# An antibody Fv against a Pedobacter cold shock protein

The target was a CspA-family cold shock protein from Pedobacter, or possibly one domain of it. Its site spanned several β-strands and adjoining loops, mixing hydrophobic, polar and charged side chains.

Target sequence: MNEYREGKVVELNPETGFGLIIDQNGQDIYFLLSEVSGLISVDSLVNFDIIKVDQGLMAINISLLL

Starting Fv: VH: EVQLQESGAELVRPGTSVKMSCKAAGYTFTKHRMGWVKQRPGHGLEWIGDINPSSGTTNYNEKFKGKATLTADTSSSTAYMQLSSLTSEDSALYYCARDAPPFYNALDYWGQGTLVTVSA VL: DIVMTQSPASLSASVGETVTITCRASENVYFELTWYQQKQGKSPQLLVYNADDLAEGVPSRFSGSGSGTQFSLKINSLQPEDFGSYYCQHKYSLPFTFGTGTKLEIK

Heavy- and light-chain residues carry the prefixes H: and L:, and target residues have none. Numbering runs sequentially along each chain rather than by an antibody convention. All structures and effects came from computation, not from experiment. Each variant was compared with the parent sequence, the best design up to that point.

## The light-chain rim

L:Y30V/L:Y92S replaced two tyrosines. L:Y30 had rested against M1 and E3, and L:Y92 against E3 and R5, with backbone hydrogen bonds involving R5 and N25. The variant ranked better and became the parent sequence. The valine met E3 and I50, the serine hydrogen-bonded to R5, L:F31 gained I50 and I51, and H:R33 formed a salt bridge with D28. Smaller side chains may have let the Fv settle differently.

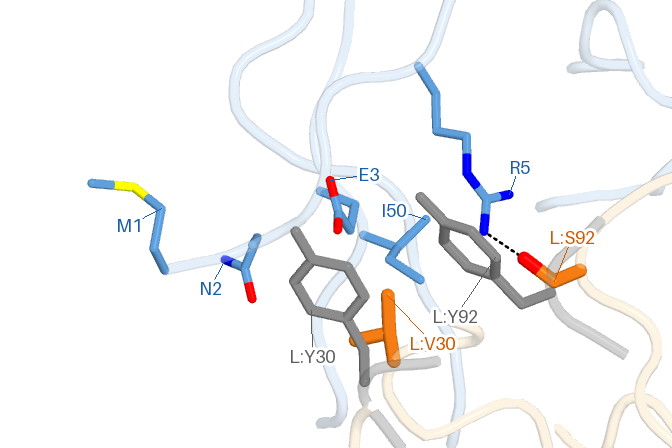
L:Y92S and L:Y30V near M1, E3, R5 and I50, with old side chains gray, new ones orange and target residues blue. Only one of the repeated predictions is pictured each time, with dashes for its possible hydrogen bonds; the description keeps to bonds found in a majority of the models.

L:V30N/L:D53M altered the valine beside E3 and I50 and an aspartate salt-bridged to K52. Predicted affinity was higher, and both mutations were carried forward. The asparagine kept I50, while the methionine lay against K52 and G56. Nonpolar contact along the lysine may have compensated for the lost ion pair.

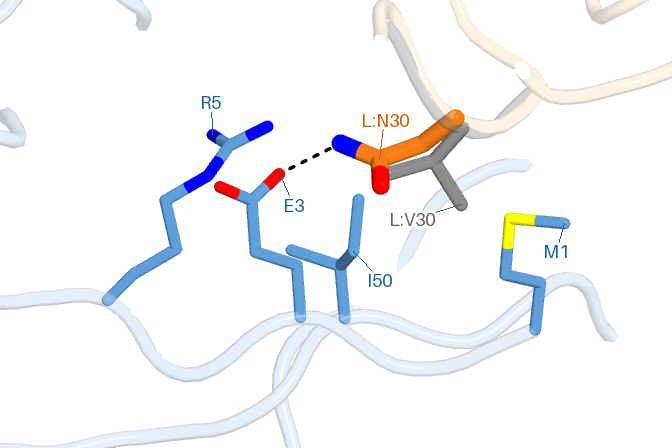
L:V30N with M1, E3, R5 and I50.

In L:F31T/L:S93E, the original phenylalanine had covered I50, I51, K52 and L57, and the serine had touched N25. This pair was predicted to bind far worse. The threonine retained only K52, and the glutamate hardly reached N25. Uncovering the hydrophobic patch was a likely cost.

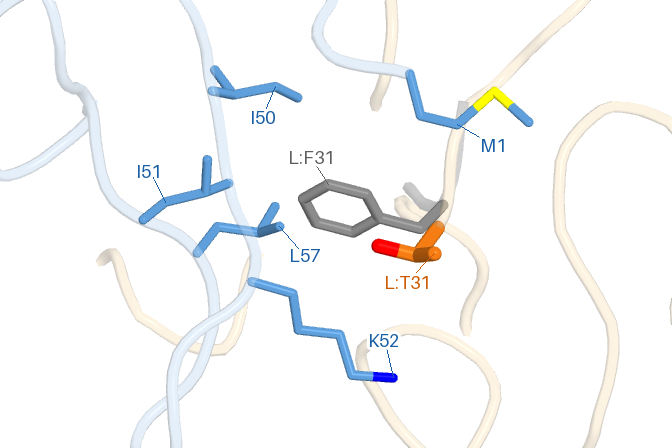
L:F31T with I50, I51, K52 and L57.

L:S92N/L:S93N changed neighboring serines, the first now only grazing R5, N25 and Q27, the second contacting N25. The ranking was essentially unchanged, and the parent sequence stayed. L:N92 made a backbone hydrogen bond with N25 and L:N93 kept its contact, suggesting room for modest polar groups.

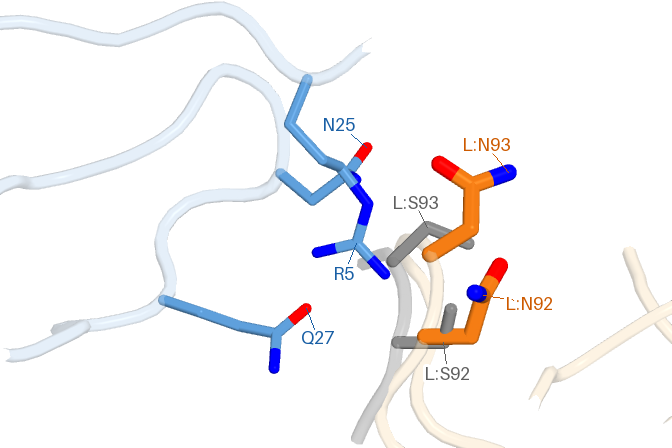
L:S92N and L:S93N with R5, N25 and Q27.

## Salt bridges and aromatic contacts

H:R33K/L:E32F changed the salt-bridge partners of D28 and R5, respectively. L:E32 had also hydrogen-bonded to Q27 and touched I50 and L57. The variant ranked far worse. It could not be placed reliably on the target, so crowding by the new ring was only a conjecture.

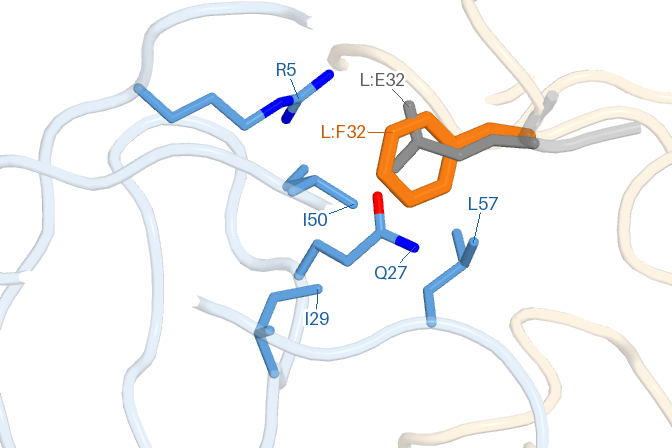
L:E32F with R5, Q27, I50 and L57.

L:F31G/L:F96S removed the ring covering I50, I51, K52 and L57, and another that skimmed N25. Predicted affinity was much lower, and no dependable binding arrangement emerged. As with threonine, the patch beneath L:F31 presumably lost its cover, although L:F96S may also have contributed.

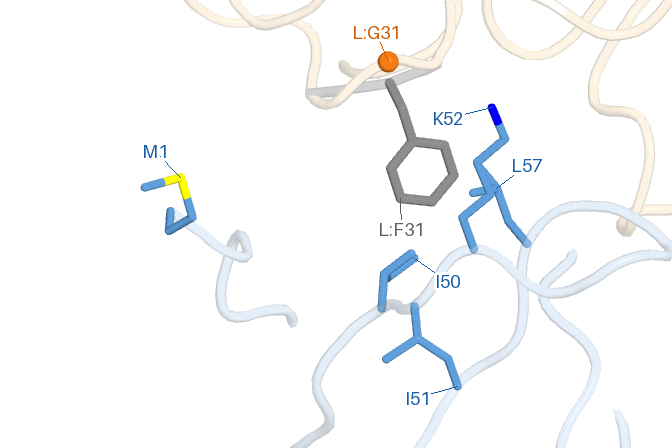
L:F31G with I50, I51, K52 and L57.

H:R33Q/L:E32L neutralized the residues paired with D28 and R5. Predicted binding stayed about level, and the variant was not adopted. The glutamine hydrogen-bonded to the G26 backbone, the leucine retained I50 and L57, and L:S92 gained a backbone hydrogen bond with R5. Both salt bridges thus appeared replaceable, perhaps because exposed ion pairs gain little over hydration.

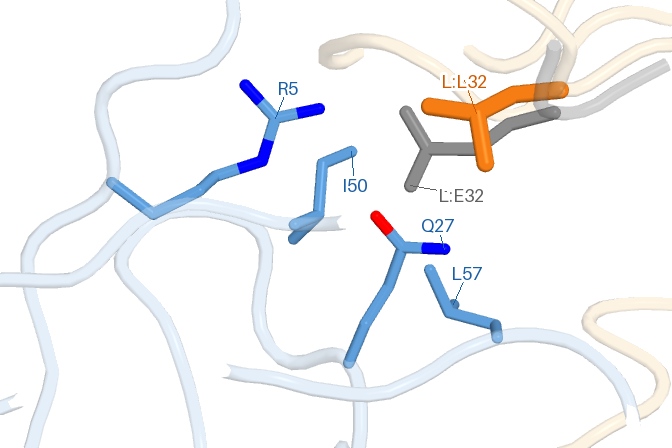
L:E32L with R5, Q27, I50 and L57.

H:F103L/L:K91R altered a lysine at the fringe of Q27 and a CDR-H3 phenylalanine that contacted F18, Y30, Q55 and M58 and shared a main-chain hydrogen bond with L57. The pair was predicted to destabilize the complex severely. Leucine kept that bond but lost F18 and Y30, while arginine remained marginal to Q27. The missing aromatic contacts were the likeliest explanation.

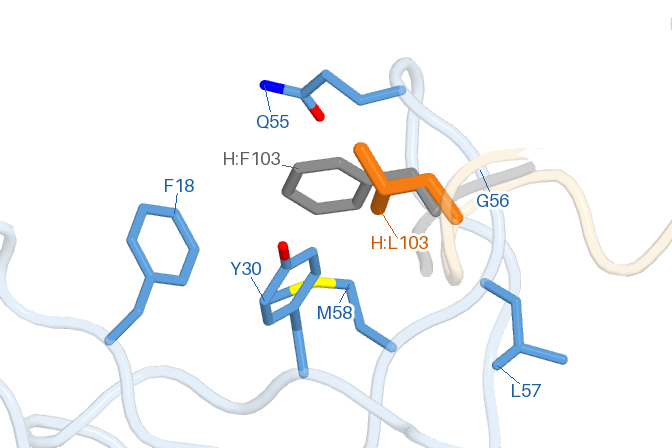
H:F103L with F18, Y30, L57 and M58.

H:F103N/L:E32W replaced the same ring beside F18 and Y30, along with the glutamate paired with R5. It ranked far worse and yielded no trustworthy model of the complex. Either a small amide on the aromatic patch or a bulky indole near R5 could have been responsible.

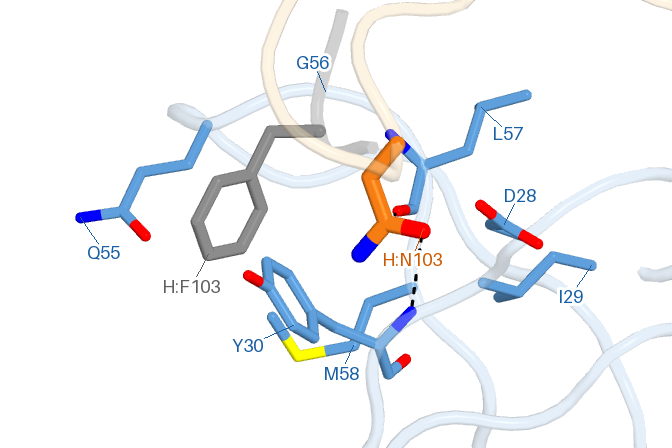
H:F103N with Y30, Q55, L57 and M58.

## Around N25, K52 and D28

L:N28K/L:S92N/L:S93G changed an asparagine without steady target contact and the two serines near N25. Predicted affinity was lower. The lysine merely brushed M1, L:N92 and L:G93 made only faint contacts, and L:N30 lost I50. Since L:S92N had been tolerated earlier, the lysine or the flexible glycine seemed the likelier cause.

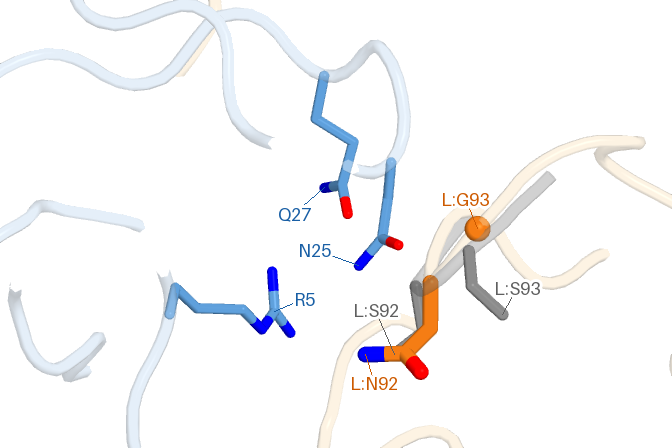
L:S92N and L:S93G with R5, N25 and Q27.

Before L:N50L/L:S93T, the asparagine had lain against K52 with a backbone hydrogen bond, and the serine against N25. The variant was predicted to bind worse. Leucine kept those contacts and added G56 and L57, and threonine hydrogen-bonded to N25. H:R33 lost D28, and H:N59 switched from the G26 backbone to that of N25, but the contacts did not clearly explain the decline.

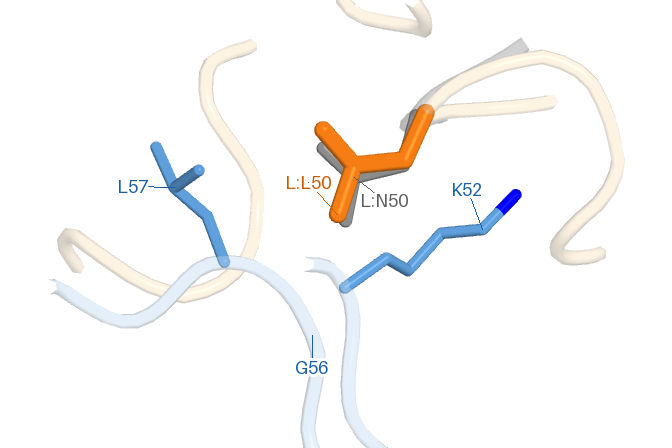
L:N50L with K52, G56 and L57.

H:P102M/L:K91T replaced a proline resting on D28 and Y30 and the lysine bordering Q27. The ranking fell sharply, and the Fv found no well-defined position. Proline restricts the backbone, so its loss may have loosened CDR-H3, although the lysine's role was not separated.

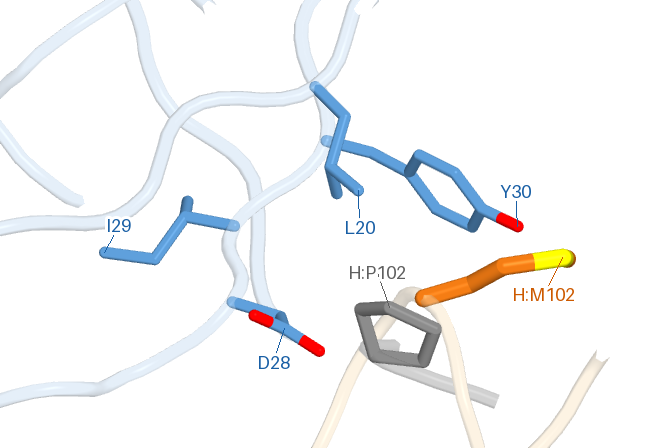
H:P102M, laid onto the earlier design's pose, with L20, D28, I29 and Y30.

L:N50K/L:F96M changed the asparagine against K52 and the ring at the edge of N25. Binding was predicted to be far worse, and the modelled placement was unreliable. A positive charge beside K52 may have been repelled, or the longer side chain may have fitted poorly.

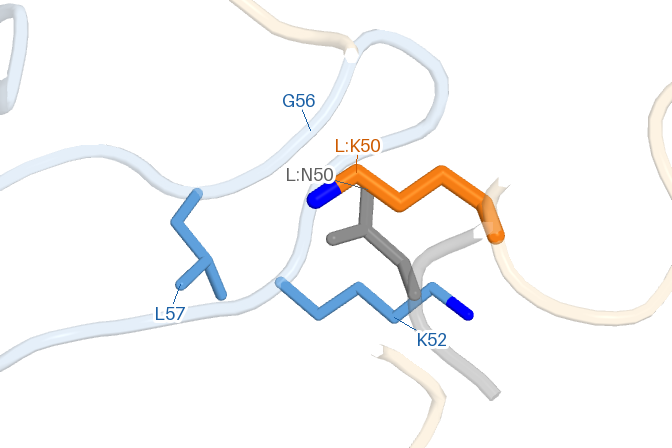
L:N50K with K52, G56 and L57.

## The N25–D28 segment and its neighbors

H:R33G/H:N105Q/L:S92N altered the arginine paired with D28, an asparagine touching L57, and the serine loosely facing R5, N25 and Q27. The combination was predicted to stabilize the complex and became the parent sequence. Glycine made no steady contact, but H:Q105 kept L57 and hydrogen-bonded to the D28 backbone, and L:N92 made a backbone hydrogen bond with N25. Q27 exchanged its bond to L:E32 for bonds to H:D50 and L:K91. This network probably outweighed the lost salt bridge, though no single mutation could be credited.

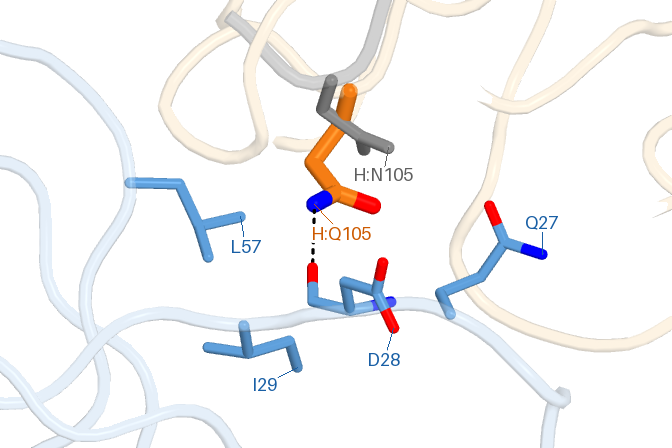
H:N105Q with Q27, D28, I29 and L57.

L:M53I/L:N92H/L:F96I changed the methionine on K52 and G56, the asparagine bonded to N25, and a ring now lying against N25 and Q27. The variant ranked far worse. Histidine added hydrogen bonds to E3 and R5, but L:I53 lost G56, L:I96 had no steady contact, and H:D50 released Q27. These losses apparently outweighed the new bonds.

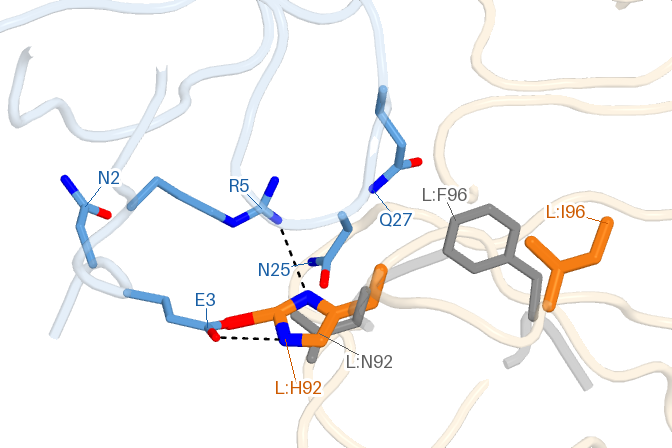
L:N92H and L:F96I with E3, R5, N25 and Q27.

H:P102G/L:F31H replaced the proline on D28 and Y30 and the phenylalanine over I50, I51, K52 and L57. Predicted affinity dropped steeply, with no credible bound structure. A more flexible loop and a more polar ring were both plausible liabilities.

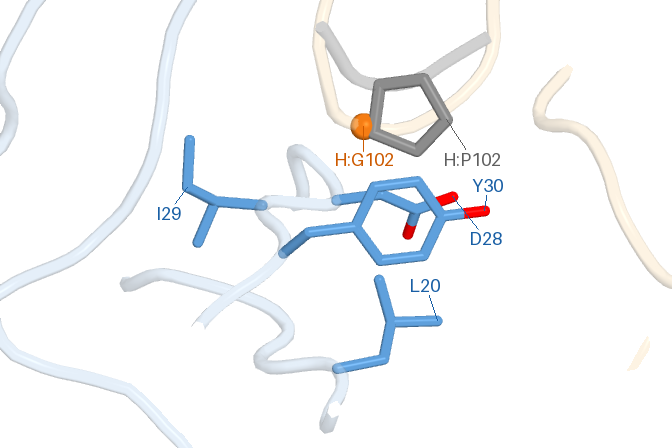
H:P102G with L20, D28, I29 and Y30.

H:N59Q/H:P102K changed an asparagine bonded to the G26 backbone and the same proline. The pair was predicted to destabilize the complex greatly. Glutamine bonded to the N25 backbone instead, and lysine kept D28 and Y30, added L20 and formed a salt bridge with D28. However, H:D50 and L:K91 lost their bonds to Q27, and H:Q105 its bond to D28. The new ion pair seemingly could not make up for that network.

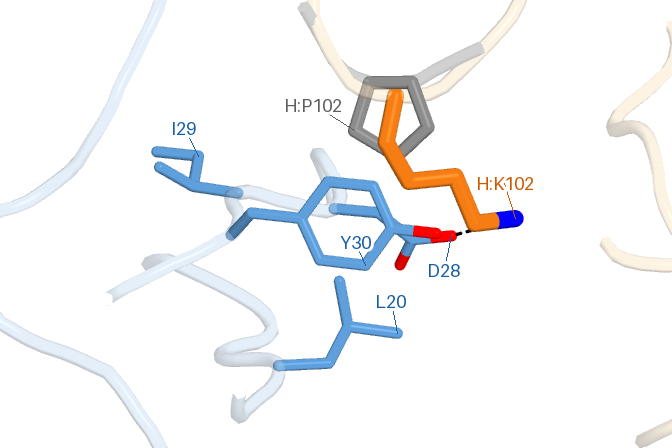
H:P102K with L20, D28, I29 and Y30.

L:N50Y/L:L94R/L:F96W enlarged the asparagine against K52, a leucine on N25, and the phenylalanine on N25 and Q27. The variant ranked far worse and had no convincing placement. Crowding was a possible cause, but it could not be assigned to one position.

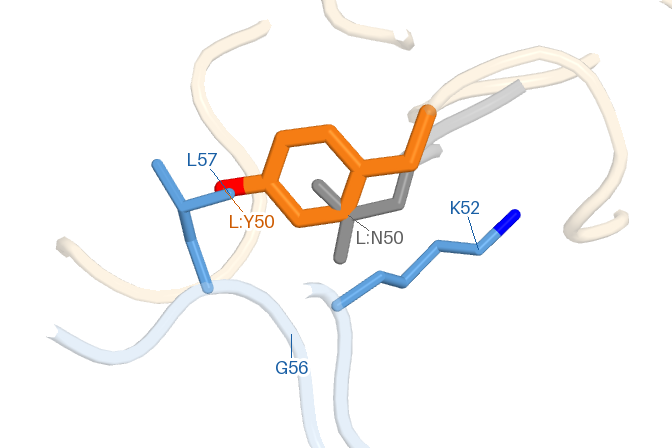
L:N50Y with K52, G56 and L57.

## The interface as a whole

The best design carried H:R33G/H:N105Q/L:Y30N/L:D53M/L:Y92N relative to the start. It ranked far better than the starting Fv, and its interface was predicted with confidence.

Final Fv: VH: EVQLQESGAELVRPGTSVKMSCKAAGYTFTKHGMGWVKQRPGHGLEWIGDINPSSGTTNYNEKFKGKATLTADTSSSTAYMQLSSLTSEDSALYYCARDAPPFYQALDYWGQGTLVTVSA VL: DIVMTQSPASLSASVGETVTITCRASENVNFELTWYQQKQGKSPQLLVYNADMLAEGVPSRFSGSGSGTQFSLKINSLQPEDFGSYYCQHKNSLPFTFGTGTKLEIK

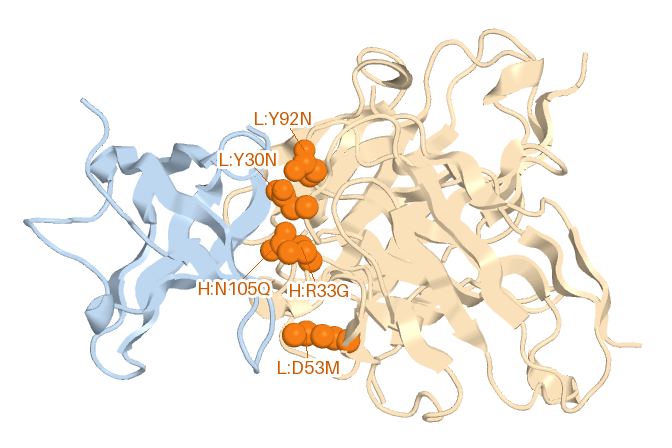
The whole final complex, with the target pale blue, the binder pale orange and side chains that differ from the start as orange spheres.

Because mutations always came in groups, preferences at single positions remained inferences. The predictions favored two phenylalanines as anchors: H:F103 against F18, Y30 and M58, and L:F31 over I50, I51, K52 and L57. They also favored keeping the rigid H:P102 on D28 and Y30, and the aromatic L:F96 beside N25 and Q27.

The N25–D28 segment was best served by hydrogen bonds from H:D50, H:N59, H:Q105, L:K91 and L:N92. Around K52, the preferred arrangement combined a compact L:N50, an acidic L:D52 and a nonpolar L:M53, while L:30 and L:92 did well with residues smaller than tyrosine.

The predictions disfavored shrinking or polarizing the anchors, replacing the proline, enlarging L:N50 and putting aromatic bulk at L:32. Individual salt bridges appeared negotiable, and adding one at the expense of the hydrogen bonds around Q27 was a trade to avoid.